# Recognition of a GPW/gp25 family protein by a helical minibinder

The target was a GPW/gp25 family protein from an uncultured Shewanella species. Its binding site consisted of nonpolar helical surface bordered by loops and charged side chains.

Target sequence: MHKSFPFQINQYGHIQEADDDKHLRDMMEQILFTIPGERVNRPEFGCGVQLLVFGSIQAEMLSVKQSMIQIELQKYLGHLMQLQAVNITAHESQLDILIRYLPFVGDQAKEVVFTR

Starting minibinder, 89 residues: NDEEFYYIRQMLKRMSEKDKEIIINELMEVLRKSFKKGKLNLYSLKFFKEMLKILKETPDSSPEKLQKFEKLIDEVEKKVEEREAEQNQ

Predicted complex (target, then binder):
């Protein structure tokens, strides 16, 4: 961690909060996009959402897949955040996964979109 | 597609009984809504049949809920078969 800033603890504390939120988003990304079997020592880990959604493009099945993904995210991250919504939008060749969540550190609901 | 169902099976194996009941209820709701909107055919019913098969194979699945789901699939399939037979005549 570098100390090149002229500012004191407030600047550092702000950077640390952004790192914590980025870390949470990085964990969400790993849970969503790791394909089961990809990790040798934890072959059950991951949703493989890109294969799960694009392999079946029937819109009526999306809500079932959203519920399964929500359960997985809550299992791994429910101790760090309250998961509020998971919405999947599939267009021809693009997948958007919107996640609304409330981190337990802080009081502000947040939103992130993963695009593949 | 067999690859998709492999991943679904892995996810369902890890789920609690309560979480699997949530998935079964969602499956039944989606099946009912899709049939009412006229969006089901015999090909799309394969998804629901495979989900039922996987859920029956996993531990701690509710037998009562699975029986309800199976009956709903059978009822919907019969109606879809009748509809498709009429369209092909």
């Amino acid at each position: 961690m570098h100390k090149s800033f002229p500012f004191q603890i407030n600047q550092y504390g702000h950077i640390q909060e952004a790192d914590d939120d980025k870390h949470l988003r990085d964990m969400m990304e790993q849970i969503l996009f790791t394909i089961p079997g990809e990790r040798v020592n934890r072959p059950e880990f991951g949703c493989g959402v890109q294969l799960l959604v694009f392999g079946s493009i029937q819109a009526e099945m999306l809500s079932v897949k959203q519920s399964m993904i929500q359960i997985e995210l809550q299992k791994y991250l429910g101790h760090l955040m309250q998961l509020q919504a998971v919405n999947i939008t599939a267009h021809e060749s693009q997948l958007d996964i919107l996640i609304r969540y409330l981190p337990f550190v802080g009081d502000q609901a947040k939103e992130v979109v993963f695009t593949r | 597609n067999d690859e998709e169902f492999y991943y679904i099976r892995q996810m369902l194996k890890r789920m609690s009984e309560k979480d699997k009941e949530i998935i079964i209820n969602e499956l039944m709701e989606v099946l009912r809504k899709s049939f009412k909107k006229g969006k089901l055919n015999l090909y799309s019913l394969k998804f629901f049949k495979e989900m039922l098969k996987i859920l029956k194979e996993t531990p701690d699945s509710s037998p009562e809920k699975l029986q309800k789901f199976e009956k709903l699939i059978d009822e919907v399939e019969k109606k879809v078969e009748e509809r498709e037979a009429e369209q092909n005549q």

Binder helix 1 ran from target I35, P36, L51 and L52 across to M68 and E72. Helix 2 followed the target from E60 through V64 to I71, and helix 3 met target M61.

All structures and binding outcomes here were computed, and none was checked by experiment. Each trial applied several edits together to the working design, the best one found up to that point.

## Helices 1 and 2 and their flanks

Trial 1 combined N1T, E4Q, D19E and E26Y, and predicted affinity was far lower. Binder E4 had formed a salt bridge with target K65, while binder E26 had hydrogen-bonded to target S63. Glutamine removed the first charge and tyrosine replaced the second with a bulky ring. Either could have mattered, but the variant could not be placed reliably on the target, so its contacts were unknown.

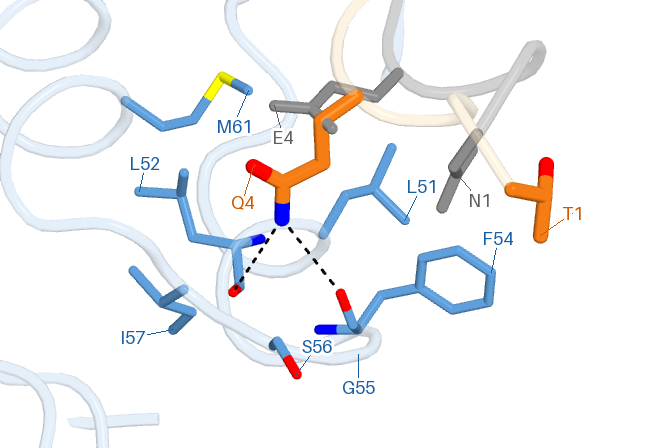
E4Q and N1T near target L51, G55 and S56, with old side chains gray, new ones orange and target residues blue. Each close-up shows one of several predicted models, with close polar atoms joined by dashes; the description keeps to bonds found in a majority of the models.

In trial 2, Y7M, M11W, D19F and F47W were predicted to be severely damaging as a set. The ring of binder Y7 had rested against target I35, P36 and L51, and binder M11 against target M68 and E72. No dependable complex emerged; losing the ring or crowding the flexible methionine's space were possible causes.

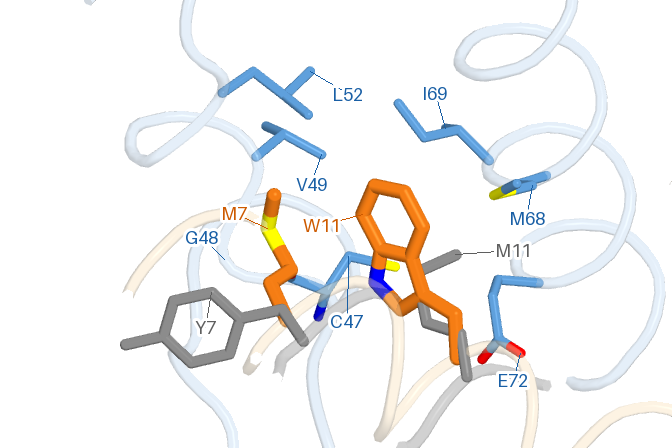
M11W and Y7M beside target L52, M68 and E72.

Trial 3, with I8M, L12I and S34A, was expected to give a weaker binder. Binder M8 kept the isoleucine's contacts with target L52 and M68, A34 only grazed the target, and V30 gained contact with target M61. Binder I12, however, lost the leucine's hold on target M68. Altered side-chain shape may have loosened the packing, although these small shifts did not clearly explain the result.

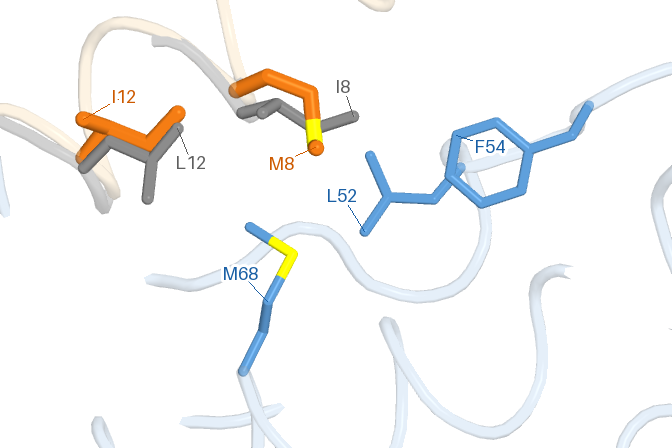
I8M and L12I with target L52, F54 and M68.

The edits of trial 4, E4L, I23Y and E26L, left the design much less likely to bind, by the model. Binder I23 had nestled among target S67, M68 and I71, where tyrosine may have been too large. The leucines could not reproduce the polar bonds to target K65 and S63, and the binding geometry was left uncertain.

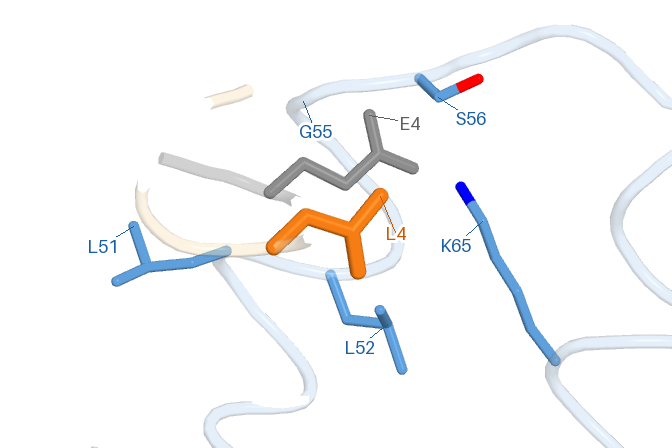
E4L, overlaid on the earlier pose, near target L52, S56 and K65.

Trial 5 introduced M11W, R14W, L27H and F47V, and predicted affinity fell sharply. Binder R14 had made a salt bridge to target E72 and a hydrogen bond to the backbone of target E44. Tryptophan could not supply that charge, and histidine brought polarity to where binder L27 had covered target V64. With no trustworthy placement, these remained chemical inferences.

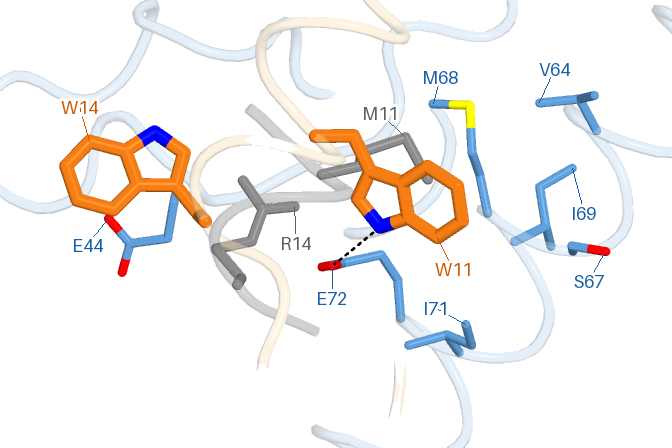
M11W and R14W among target E44, M68 and E72.

R14N, D19E and I23Y, in trial 6, were expected to make a far weaker binder. The new contacts could not be established. Asparagine was neutral and probably too short to replace the arginine at target E72, while the other edits enlarged two side chains already touching target I71.

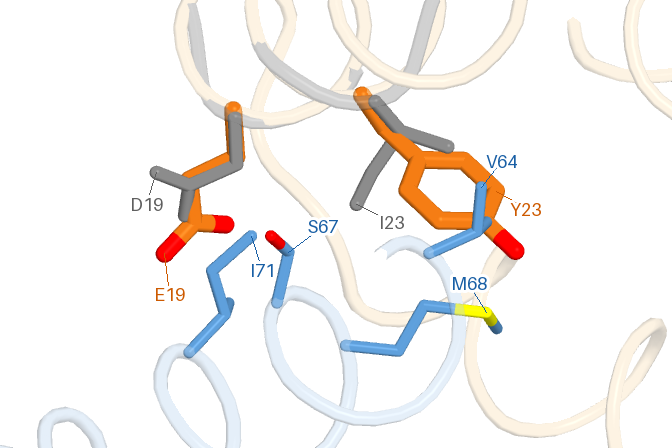
I23Y and D19E, superimposed on the earlier pose, beside target S67, M68 and I71.

Trial 7 brought N1L, E3Q, I23N and K39R, a combination predicted to be highly damaging. Of the binder residues replaced, only I23 had been substantially engaged. A polar amide facing target M68 and I71 was therefore a plausible cause, though there was no reliable complex to confirm it.

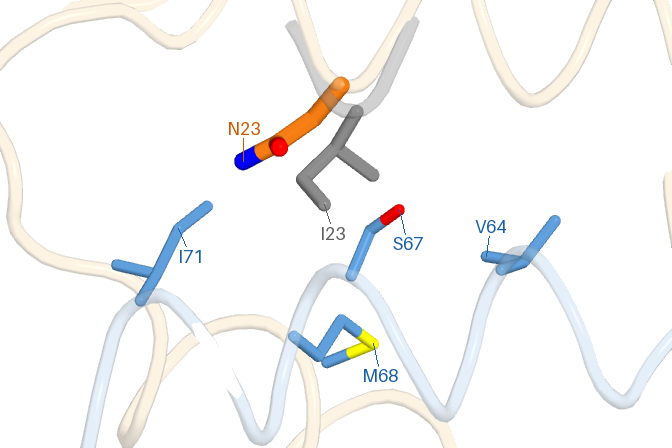
I23N, laid onto the earlier pose, with target V64, M68 and I71.

With E4N, M15S and E26W in trial 8, binding was far less likely, by the model. Binder M15 had lain against target M68 and I71, and serine offered little nonpolar surface in its place. The glutamates that had paired with target K65 and S63 were also gone, and the variant found no well-defined position.

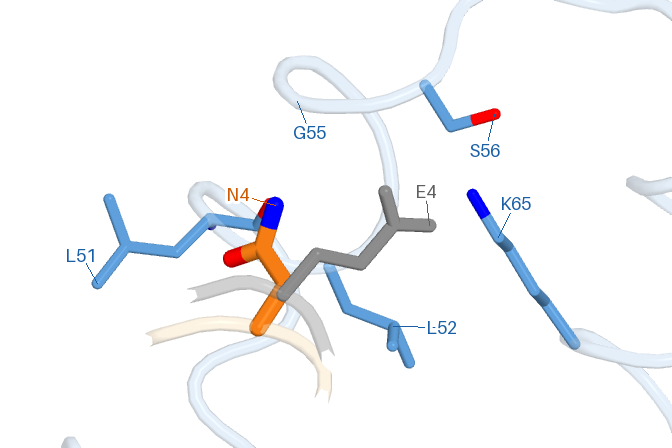
E4N, set on the earlier pose, near target G55, S56 and K65.

Trial 9 made the edits E4R, D19K and F48Y; predicted affinity was much lower. Arginine put a positive charge where the binder had paired with target K65, suggesting repulsion. A second charge reversal beside target I71 and a new hydroxyl near target M61 could also have contributed, but the complex was too uncertain to tell.

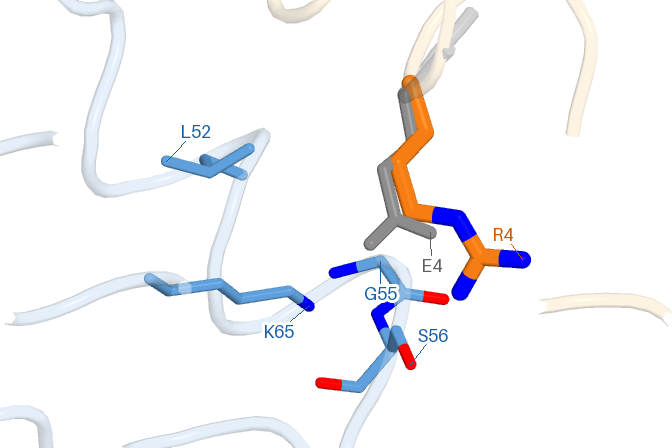
E4R, overlaid on the earlier pose, with target S56 and K65.

In trial 10, M11K, I23T, E26W and L27F yielded what was expected to be a much weaker binder. Binder M11 and I23 had both covered target M68, and their replacements made that cover charged or more polar. Two large rings also arrived at positions that had faced target V64. No credible arrangement of the partners resulted.

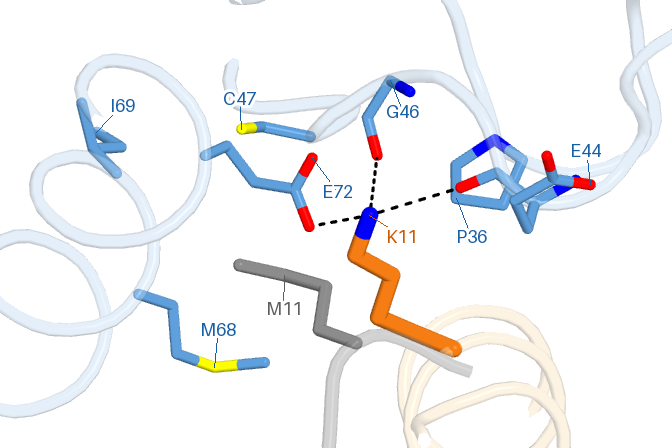
M11K near target C47, M68 and E72.

Trial 11 joined E4M, R14L and E26Y, which together were predicted to be strongly damaging. The original side chains had made polar bonds to target K65, E72 and S63, respectively. Such bonds can hold a nonpolar patch in register, and their removal may explain why the binder's orientation became uncertain.

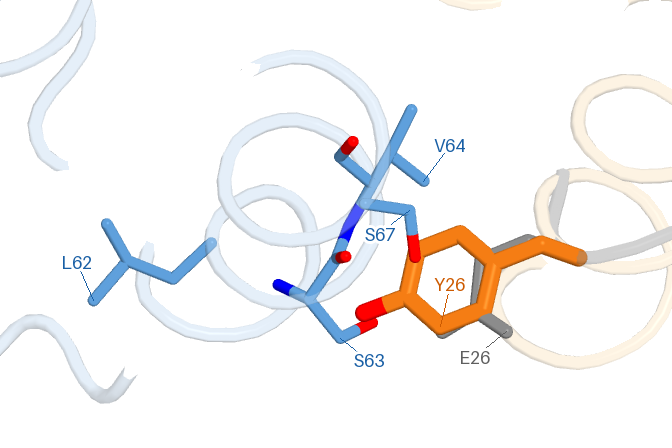
E26Y, placed on the earlier pose, beside target S63, V64 and S67.

After E3Q, D19L, L27F and S34T in trial 12, predicted affinity was again far lower. Binder E3 and S34 had been marginal, whereas D19 had touched target I71 and L27 target V64. Greater hydrophobicity opposite these nonpolar residues was not enough, perhaps because the shapes fitted poorly. The new contacts were unresolved.

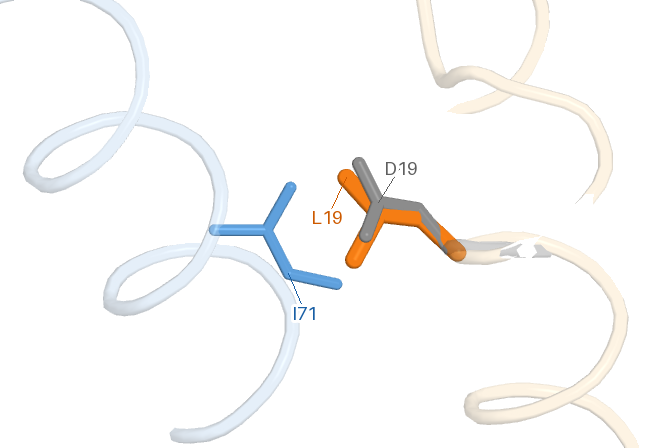
D19L, superimposed on the earlier pose, next to target I71.

Trial 13, comprising M15L, D19G, E26Y and S44L, made binding much less likely, by the model. Branched leucine replaced the methionine on target M68 and I71, glycine may have loosened helix 2, and the carboxylate bonded to target S63 disappeared. Binder S44 had only skimmed target Q58 and M61. No convincing complex was available to distinguish these effects.

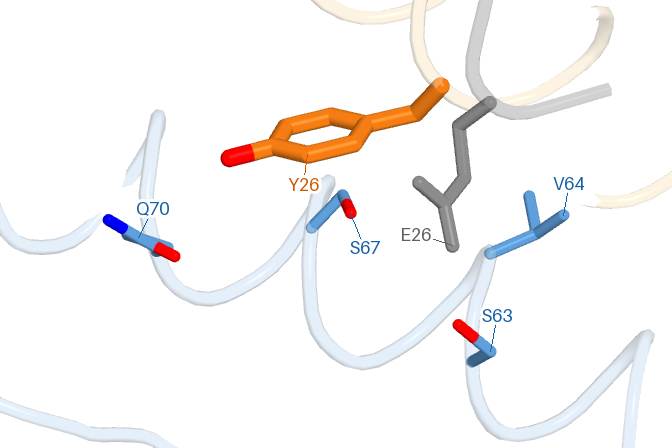
E26Y with target S63, V64 and S67.

Y7H, L27W, S44L and F47H were predicted to be very damaging in trial 14. Smaller, more polar histidines replaced the rings lying on target P36 and M61, while tryptophan added bulk opposite target V64. Poorer nonpolar packing was a reasonable inference, although the variant could not be positioned with confidence. The starting sequence remained the working design.

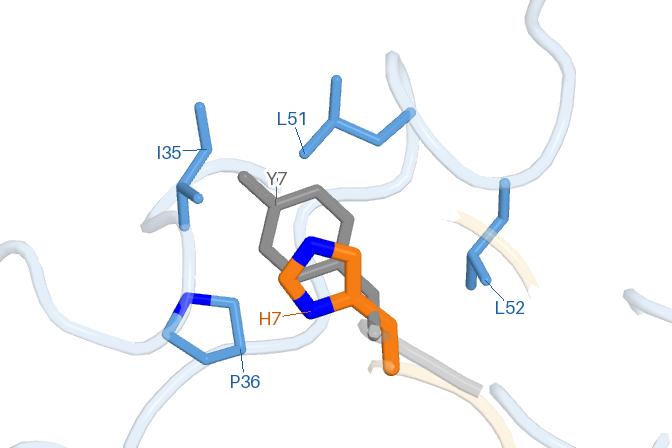
Y7H beside target I35, P36, L51 and L52.

## Around target M68 and the neighbouring loops

Trial 15 introduced Q10R, M15F and K71E, and predicted affinity was higher. Binder F15 retained the methionine's contacts with target M68 and I71 and also reached E72, suggesting that a broad, rigid ring suited this surface. Binder R10 hydrogen-bonded to the backbone of target P43, where glutamine had made no lasting contact. Binder position 71 had no steady partner before or after. The credit could not be divided, and all three edits entered the working design.

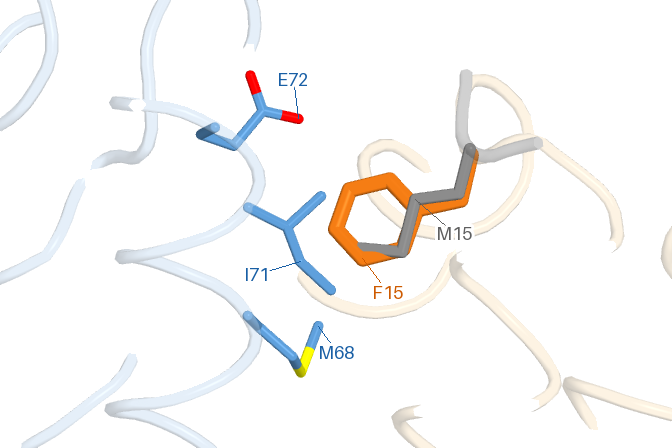
M15F against target M68, I71 and E72.

In trial 16, Y7L, E26P and V30G were expected to give a weaker binder. Binder L7 touched target P36 and L52 but gave up I35 and L51. Proline removed the hydrogen bond to target S63 and may have strained helix 2, while glycine surrendered packing against target E60 and V64. Binder K33 and K37 gained contact with target E60, but binder L12, F15 and I23 lost target M68, E72 and I71, respectively. The edits were not retained.

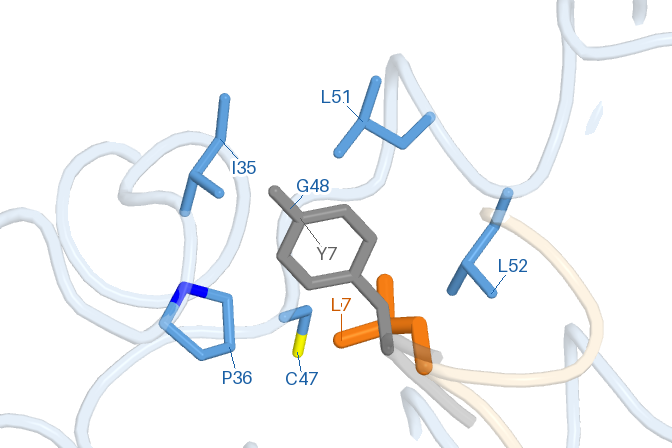
Y7L among target I35, P36, L51 and L52.

Trial 17 combined E4M, I8M and F15N and was predicted to be severely damaging. Binder N15 scarcely reached the surface that phenylalanine had covered. Binder M4 exchanged the salt bridge to target K65 and a hydrogen bond to the S56 backbone for contact with target L52 and F54, while binder M8 kept only target M68. New contacts from helix 2 to target E60 and M61 apparently did not compensate, and the working design stood.

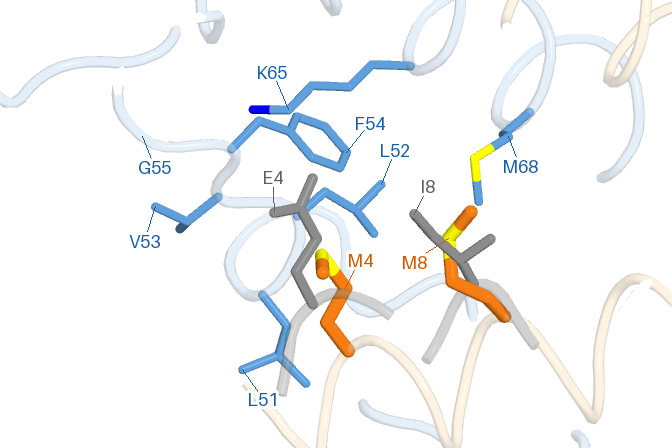
E4M and I8M near target L52, F54, K65 and M68.

## Helix 3 and the edges of the site

With V30G, F47W, K68M and F69I, trial 18 produced a design more likely to bind, by the model. Binder F47 had touched only target M61, whereas the larger W47 spanned target M61, V64 and K65. Binder G30 withdrew from target V64 and may have made room for the indole, though no variant isolated this pairing. Binder positions 68 and 69 made no persistent target contact.

Elsewhere, binder I22 met target I71 and binder L40 met target E60. Binder K39 traded a salt bridge with target E60 for a backbone hydrogen bond to target Q58, and binder L12 lost its packing on target M68. All four edits were carried forward, including two previously seen in unfavorable combinations.

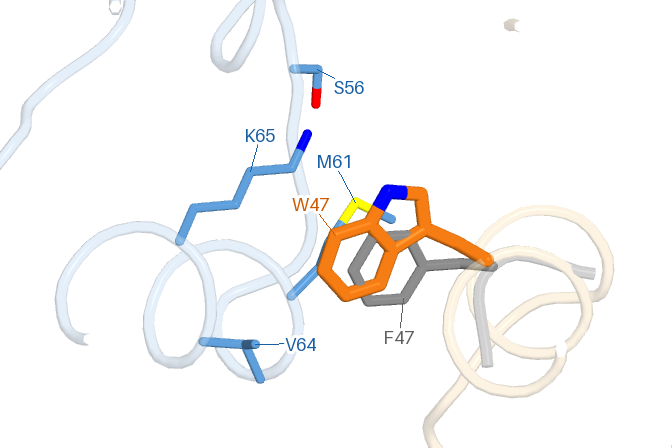
F47W with target M61, V64 and K65.

Trial 19 applied Y7F, R10Y, L12T and N41D, and predicted affinity was lower. Binder F7 preserved the tyrosine's contacts, and position 12 stayed marginal. Binder Y10 lay against target P36, P43 and E44, where arginine had by then only brushed P43.

Binder D41, however, kept just a side-chain hydrogen bond to target Q58, losing the asparagine's backbone bond and packing. Binder K39, L40 and F15 also lost their respective contacts with target Q58, E60 and E72. A loosened binder loop may thus have outweighed the packing gained elsewhere, and the edits were dropped.

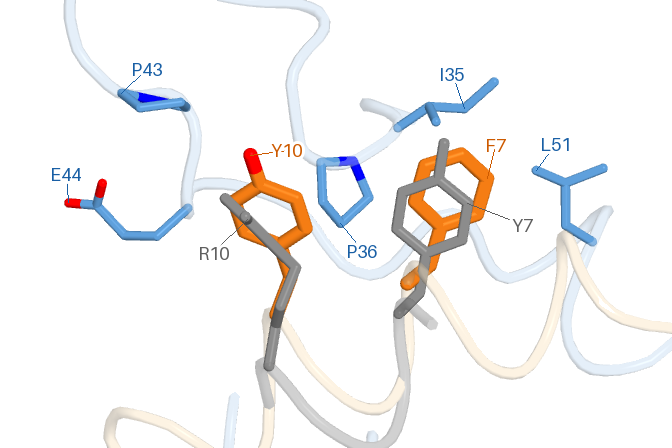
Y7F and R10Y beside target I35, P36, P43 and E44.

## The interface as a whole

The best design was that of trial 18, carrying Q10R, M15F, V30G, F47W, K68M, F69I and K71E. Its predicted affinity was far higher than that of the starting design, and its interface was modelled with confidence.

Final sequence: NDEEFYYIRRMLKRFSEKDKEIIINELMEGLRKSFKKGKLNLYSLKWFKEMLKILKETPDSSPEKLQMIEELIDEVEKKVEEREAEQNQ

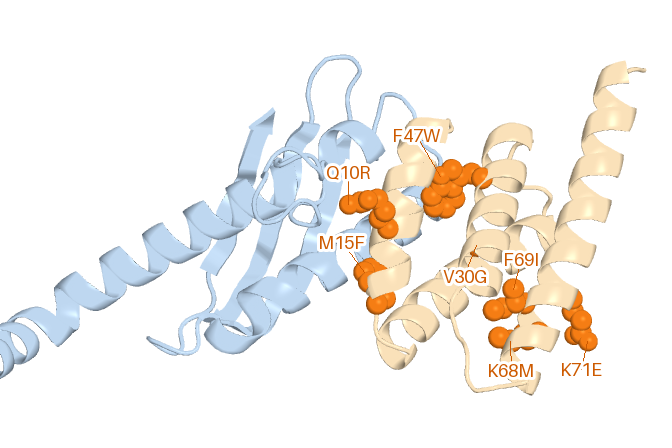
The final complex, with the target pale blue, the binder pale orange and side chains differing from the start shown as orange spheres.

The predictions favored a closely fitted nonpolar cover over target M61, V64, M68 and I71. On the binder, this meant aromatic rings at 15, 47 and 48, aliphatic side chains at 8, 22, 23 and 27, and methionines at 11 and 51. Tryptophan at 47 was favored in the company of glycine at 30. A tyrosine ring at binder position 7 covered the adjoining patch of target I35, P36 and L51.

Around that core, the favored designs kept specific polar partners: acidic binder E4 for target K65, basic binder R14 for target E72, and the hydrogen-bond acceptor E26 for target S63. The best also held target Q58 through binder N41, S44 and the K39 backbone.

The predictions disfavored combinations that removed those partners, put small polar residues at binder positions 15 or 23, or placed large rings at 11, 23, 26 or 27. Because every edit was made alongside others, these preferences were better supported for combinations than for any single residue.